Designing a minibinder against a DUF1330 protein

A patch of nonpolar side chains bordered by both acids and bases poses an awkward chemical problem: a binder that covers it also displaces water from nearby charges. This helical site on a DUF1330 domain-containing protein, from a Gammaproteobacteria bacterium, is such a surface.

Target sequence: MSILLVAIMQVKDGEKLAEYRKVVGPMVRARGGELVVKAKKQEDLKGISDDGDLLIFRFADEATFRSWWDSPEYAELIPLRDAGSSGVFTLYTE

Starting minibinder, 65 residues: SNNISKKEKEEVLNELREPAKKGKPNAGYLKIYKASRKYGLSEELYDFFVKAFEKMLKLVEALNQ

In silico complex, binder last:
């Protein structure tokens, strides 16, 4: 079953967020992960969602996602991520 | 680019070989990031290391077929 990582992210420091994404992009792609959506919130039609940029990554399965997300290498980048952004990451099964 | 010596450039390239041989791309990309923090790499030199590492990964994969 495919896994979707859904991120809604607010920018705190644009240069640090760009630095983070520059490192993380190749890591995700090396595991077969694919950025399938990058979008800006336009408006809420029903209910209230967080403001921010929407990013959706697809992975072939949870094990593939975890091989990146739970890696010690990704963990070293978390301070950079949190210096550059705030937000919510949510995992979905497709 | 012009912000590190040729010796330092070769040292970074050499550090990427082990992650490539072991098929650990996360480790290689992290090493490039750490080199960028250490030396203040230009965009061009950062991209050079990424491309070099990805070629190493592909070569190792082909040899392990």
């Amino acid at each position: 079953m495919s896994i979707l990582l859904v991120a809604i992210m607010q920018v705190k420091d644009g240069e640090k967020l760009a630095e983070y994404r520059k490192v993380v992009g190749p890591m995700v792609r090396a595991r077969g992960g694919e950025l399938v959506v990058k979008a800006k919130k336009q408006e809420d039609l029903k209910g209230i969602s967080d403001d921010g940029d929407l990013l959706i990554f697809r992975f072939a399965d949870e094990a593939t996602f975890r091989s990146w997300w739970d890696s010690p290498e990704y963990a070293e980048l978390i301070p950079l991520r949190d210096a550059g952004s705030s937000g919510v990451f949510t995992l979905y099964t497709e | 680019s012009n912000n590190i010596s040729k010796k330092e450039k070769e040292e970074v390239l050499n550090e990427l070989r082990e992650p490539a041989k072991k098929g650990k791309p996360n480790a290689g990309y992290l090493k490039i990031y750490k080199a960028s923090r250490k030396y203040g790499l230009s965009e061009e030199l950062y991209d050079f290391f990424v491309k070099a590492f990805e070629k190493m990964l592909k070569l190792v994969e082909a040899l392990n077929q």

Every structure here is predicted, and every verdict on binding is computed from those models rather than measured.

The starting binder meets the target with its second and third helices. Each variant makes one or more swaps in the template, meaning the best design so far. Swaps are always in the binder, and target residues are labelled as such.

1. Problem: What does L30→D/E43→D do to the starting design? Solution: The pair is predicted to be very damaging. L30, on helix 2, rests against target E73, E76 and L77, while E43, on helix 3, forms a salt bridge with target K22. The variant cannot be placed reliably. Putting an acid between two target glutamates is a plausible cause, though the swaps are not separated here.

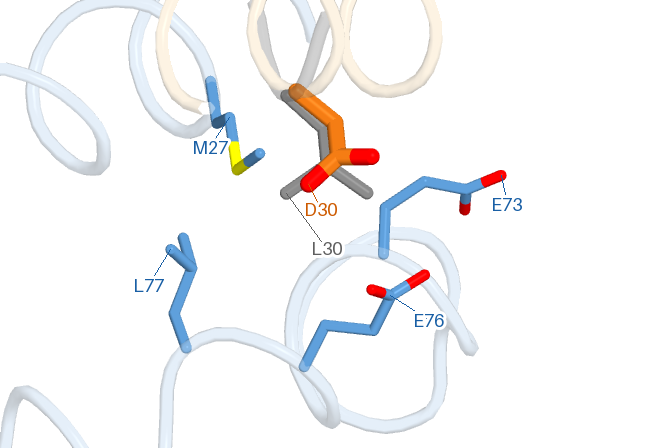
L30→D overlaid on the template's pose, with the old side chain gray, the new one orange, and target M27, E73, E76 and L77 blue. Dashes in these pictures mark polar contacts in a single prediction; a bond that most other predictions lack is treated as absent in the text.

2. Problem: How does A27→L/K34→E, both on helix 2, fare? Solution: It is expected to hurt. Leucine touches target E73 just as alanine does, but E34 loses the lysine's salt bridge to target E76 and finds no lasting partner. Binder Y33 gains a hydrogen bond to target E19, apparently too little to compensate.

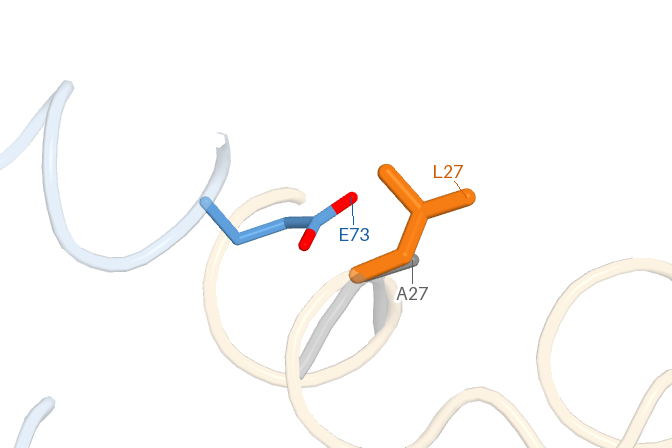
A27→L beside target E73.

3. Problem: What about K34→S alone? Solution: The modelled interface deteriorates sharply. Serine is short and neutral, so it cannot replace the salt bridge to target E76, and no dependable binding arrangement emerges. That charge pair probably helps anchor helix 2.

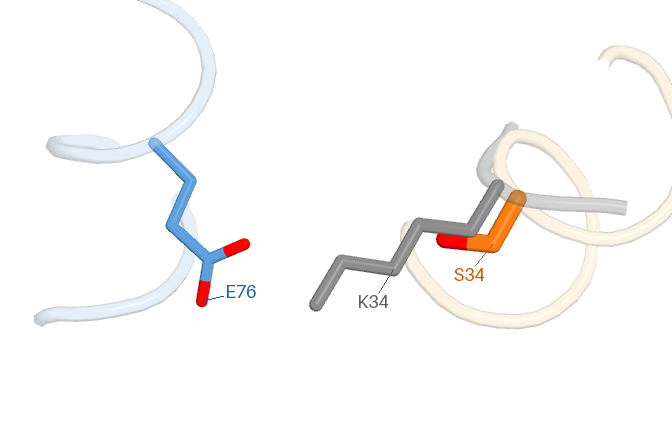
K34→S beside target E76.

4. Problem: What follows from R37→Y/E43→D? Solution: This is expected to hurt badly. In the template, R37 on helix 2 only grazes target E19, and E43 pairs with target K22. The variant removes a positive charge and shortens an acid, but its position is too uncertain for contacts to show which matters.

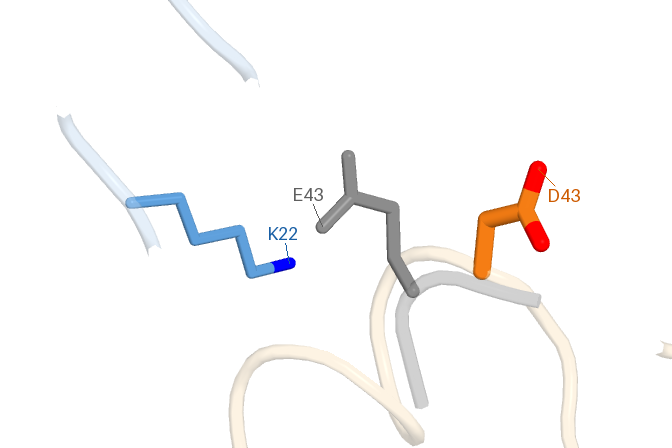
E43→D overlaid on the template's pose, near target K22.

5. Problem: How does the site respond to L30→R? Solution: The swap is predicted to be highly damaging. Arginine might seem a match for target E73 and E76, yet the binder no longer docks convincingly. Leucine's value probably lies in its nonpolar fit against target L77 and the glutamates' carbon stems, which neither charged replacement would reproduce.

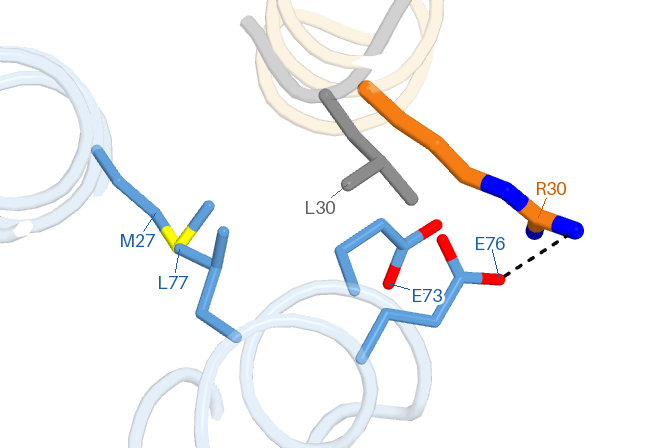
L30→R among target M27, E73, E76 and L77.

6. Problem: What happens with Y29→L/Y33→R on helix 2? Solution: The modelled interface deteriorates severely. Y29 lies against target P26 and M27, and Y33 covers target V23, L77 and L80. With both rings gone, the binder's placement becomes uncertain. Lost aromatic surface and a charge facing a greasy patch could both contribute.

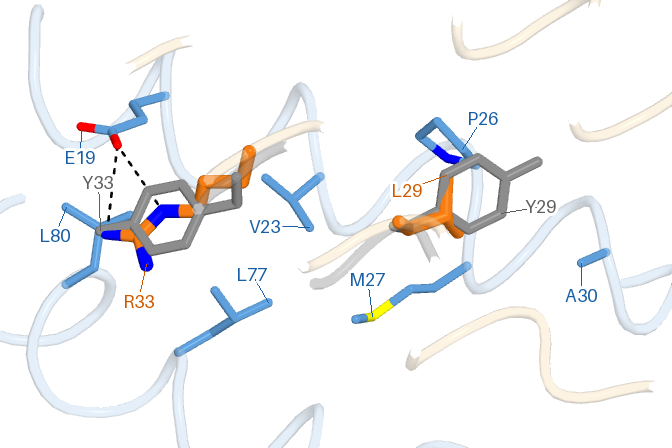
Y29→L/Y33→R with target E19, V23, P26, M27, A30, L77 and L80.

7. Problem: What does N26→D, early in helix 2, change? Solution: The modelled interface improves greatly, and this variant becomes the template. Aspartate keeps asparagine's contacts with target M27 and E73, but trades a hydrogen bond to target S71 for a salt bridge to target R31. The new pairing seems to outweigh repulsion from nearby target E73.

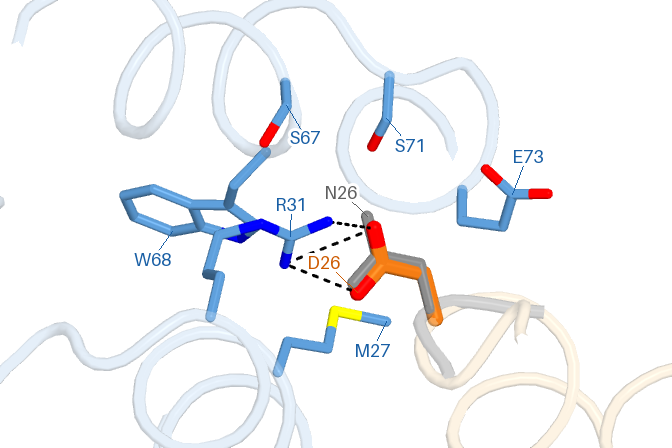
N26→D with target M27, R31, S71 and E73.

8. Problem: Where does K21→I/D26→N lead? Solution: It is predicted to be strongly damaging. Position 21, on helix 1, makes no sustained target contact with either side chain. N26 recovers the hydrogen bond to target S71 but gives up the bridge to target R31, the likelier cause of the decline, even though binder P25 now touches that arginine.

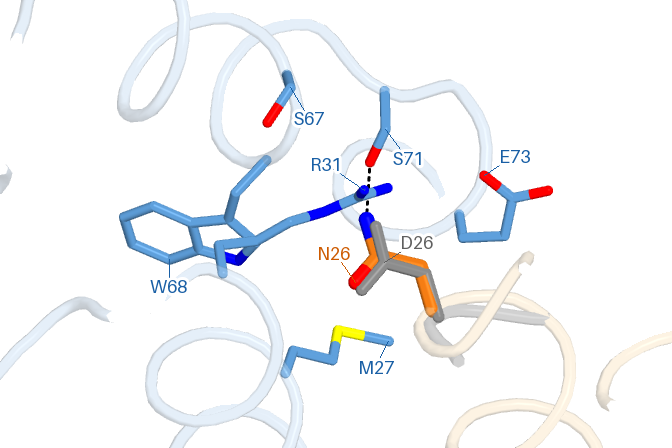
D26→N with target M27, R31, S71 and E73.

9. Problem: What is the effect of Y46→F, which removes a hydroxyl on helix 3? Solution: It is expected to hurt a great deal. Tyrosine leans on target K22, and phenylalanine keeps that contact while also reaching target V23. The contacts leave this loss unexplained.

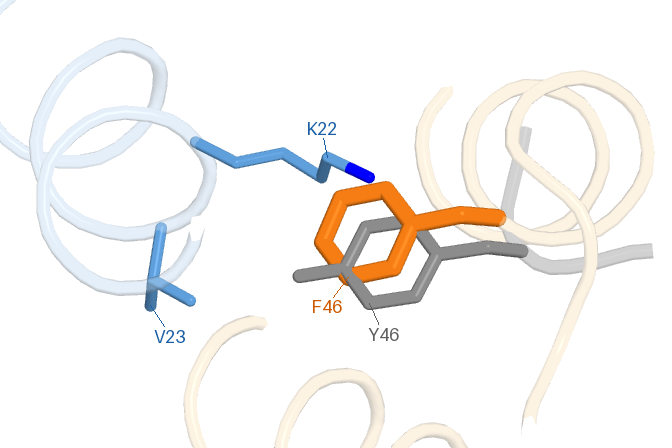
Y46→F beside target K22 and V23.

10. Problem: How does K7→E/D26→V compare with the template? Solution: The modelled interface deteriorates markedly. Position 7, on helix 1, has no regular target partner before or after. Valine touches target M27, R31 and E73 but cannot form a salt bridge. Binder Y33 and R37 gain interactions with target E19 without rescuing the variant, suggesting that charge at position 26 matters more than simply filling the space.

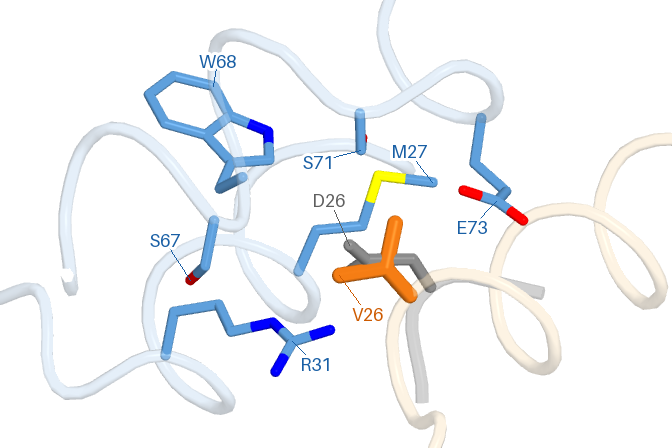
D26→V with target M27, R31 and E73.

11. Problem: What comes of D26→N/Y33→R? Solution: The combination is predicted to be very damaging. It removes both the acid that pairs with target R31 and the ring that covers target V23, L77 and L80. No trustworthy docking remains, and either loss may play a part.

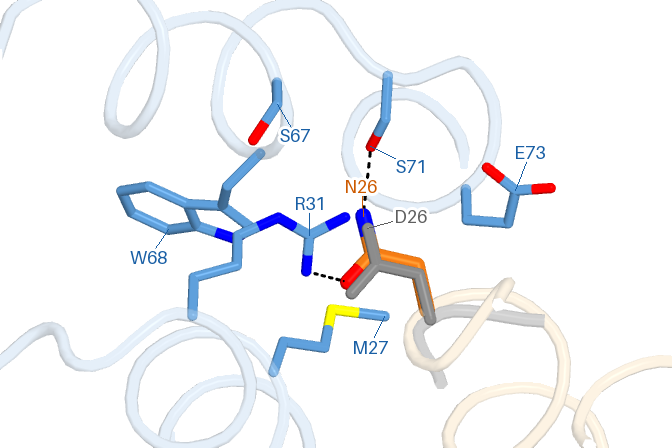
D26→N amid target M27, R31, S67, W68, S71 and E73.

12. Problem: What does Y29→H/E43→D bring? Solution: It is predicted to be advantageous, and both swaps enter the template. The smaller histidine ring still lies against target P26 and M27, and D43 keeps the salt bridge to target K22. On helix 3, V50 now meets target P26 and E54 pairs with target R29. Shorter side chains may let that helix settle closer, though neither swap can be credited alone. E43→D also appears in variants 1 and 4, so its company evidently matters.

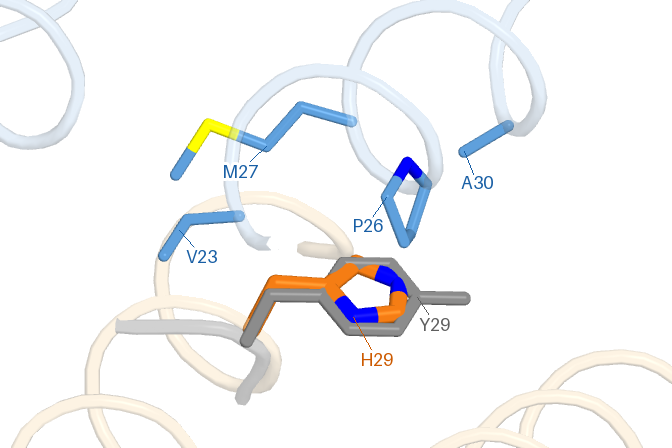
Y29→H with target V23, P26, M27 and A30.

13. Problem: How does Y33→W play out? Solution: The swap is expected to help, and it is carried forward. Tryptophan retains tyrosine's contacts with target V23, L77 and L80, and also touches and hydrogen bonds to target E19. A broad ring bearing an NH donor seems well suited to a nonpolar patch with an acid at its edge.

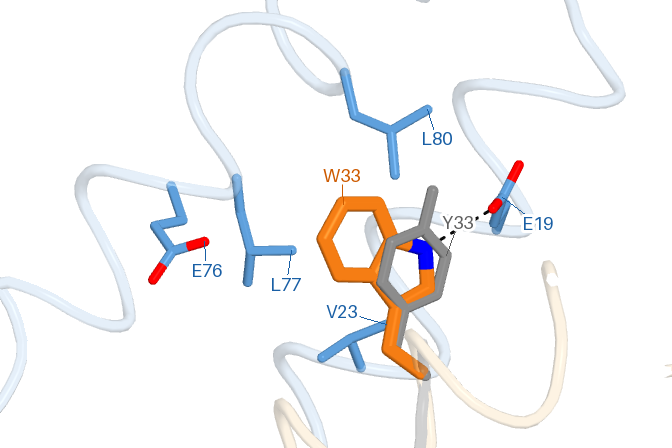
Y33→W with target E19, V23, L77 and L80.

14. Problem: And W33→V? Solution: The modelled interface deteriorates steeply, leaving the binder without a well-defined position. Valine is nonpolar but probably too small to span target V23, L77 and L80, and its side chain offers target E19 no hydrogen bond.

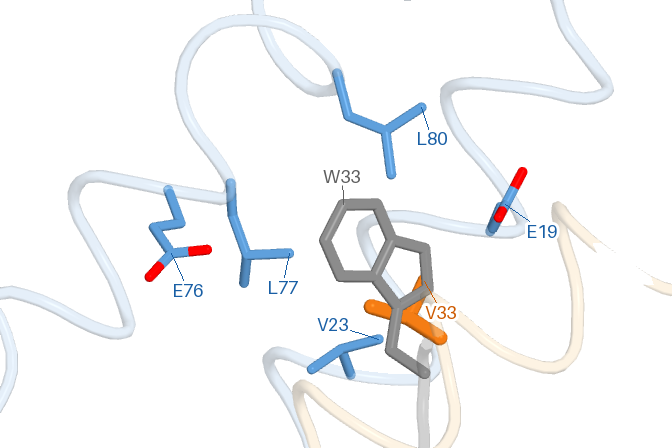
W33→V with target E19, V23, L77 and L80.

15. Problem: What does D26→N/W33→Y do in the current template? Solution: Restoring these starting residues is expected to hurt greatly. N26 hydrogen bonds to target S71 and the backbone of target S67, but loses target R31 and M27. Y33 covers the same residues as tryptophan without the hydrogen bond to target E19, and binder P25 gains contact with target R31. The result agrees with the single swaps in variants 7 and 13.

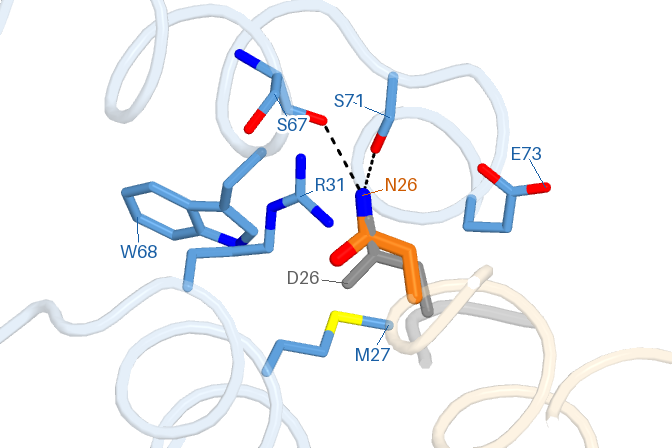
D26→N with target M27, R31, S67, S71 and E73.

16. Problem: What if the charge is reversed with D26→K? Solution: The prediction is that this is severely damaging. Lysine could in principle pair with target E73, but it puts a positive charge where aspartate engages target R31, and the model finds no convincing placement. The arginine appears to be the more important neighbour.

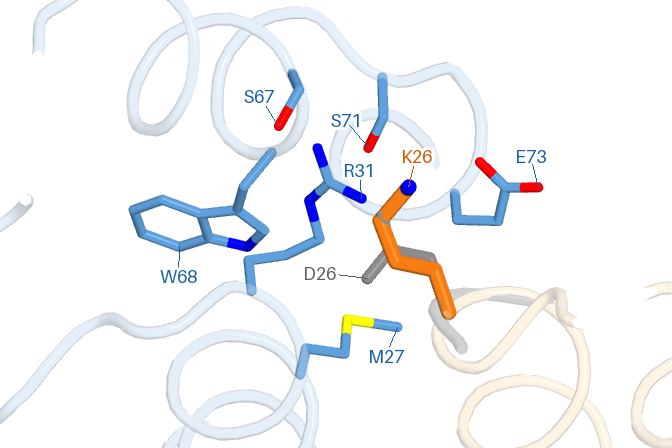
D26→K with target M27, R31 and E73.

17. Problem: How does K34→R/D43→L turn out? Solution: The modelled interface deteriorates by a wide margin. Arginine preserves the salt bridge to target E76, whereas leucine loses the one to target K22 and only brushes that residue. The contacts point toward position 43, although a cost from arginine cannot be excluded.

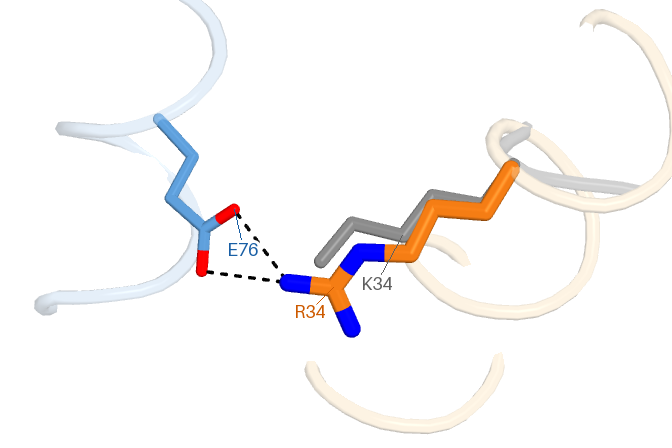
K34→R beside target E76.

The best design overall is variant 13, which carries N26→D/Y29→H/Y33→W/E43→D. Its interface is predicted with confidence and improves greatly on the starting model.

Final sequence: SNNISKKEKEEVLNELREPAKKGKPDAGHLKIWKASRKYGLSDELYDFFVKAFEKMLKLVEALNQ

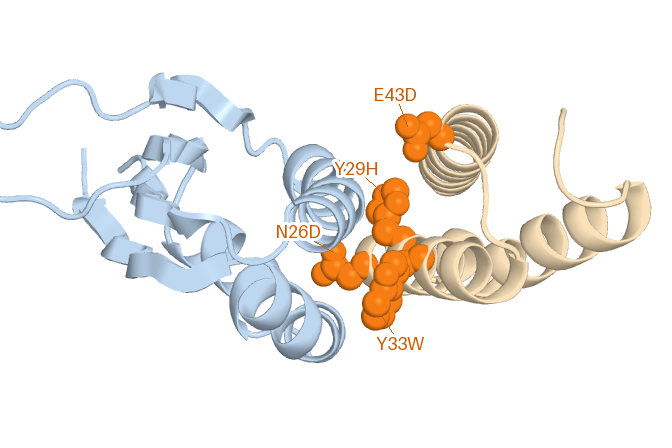
The final complex, with the target pale blue, the binder pale orange, and side chains that differ from the start as orange spheres.

For this target, the predictions favor a close-fitting centre on binder helix 2. Position 30 suits leucine, against target L77 and the neighbouring glutamates. Position 33 suits a large aromatic over target V23, L77 and L80, with tryptophan, which also hydrogen bonds to target E19, the best of those tried. A ring at position 29 covers target P26 and M27, and histidine is favored there in combination with D43.

Around that centre, the models prefer complementary charges: aspartate at 26 for target R31, a base such as lysine at 34 for target E76, and an acid at 43 for target K22. Binder R37 and E54 add salt bridges to target E19 and R29, though neither is tested alone. The predictions argue against charged residues at 30, small or charged ones at 33, neutralizing or reversing the charges at 26, 34 and probably 43, and removing the hydroxyl from Y46.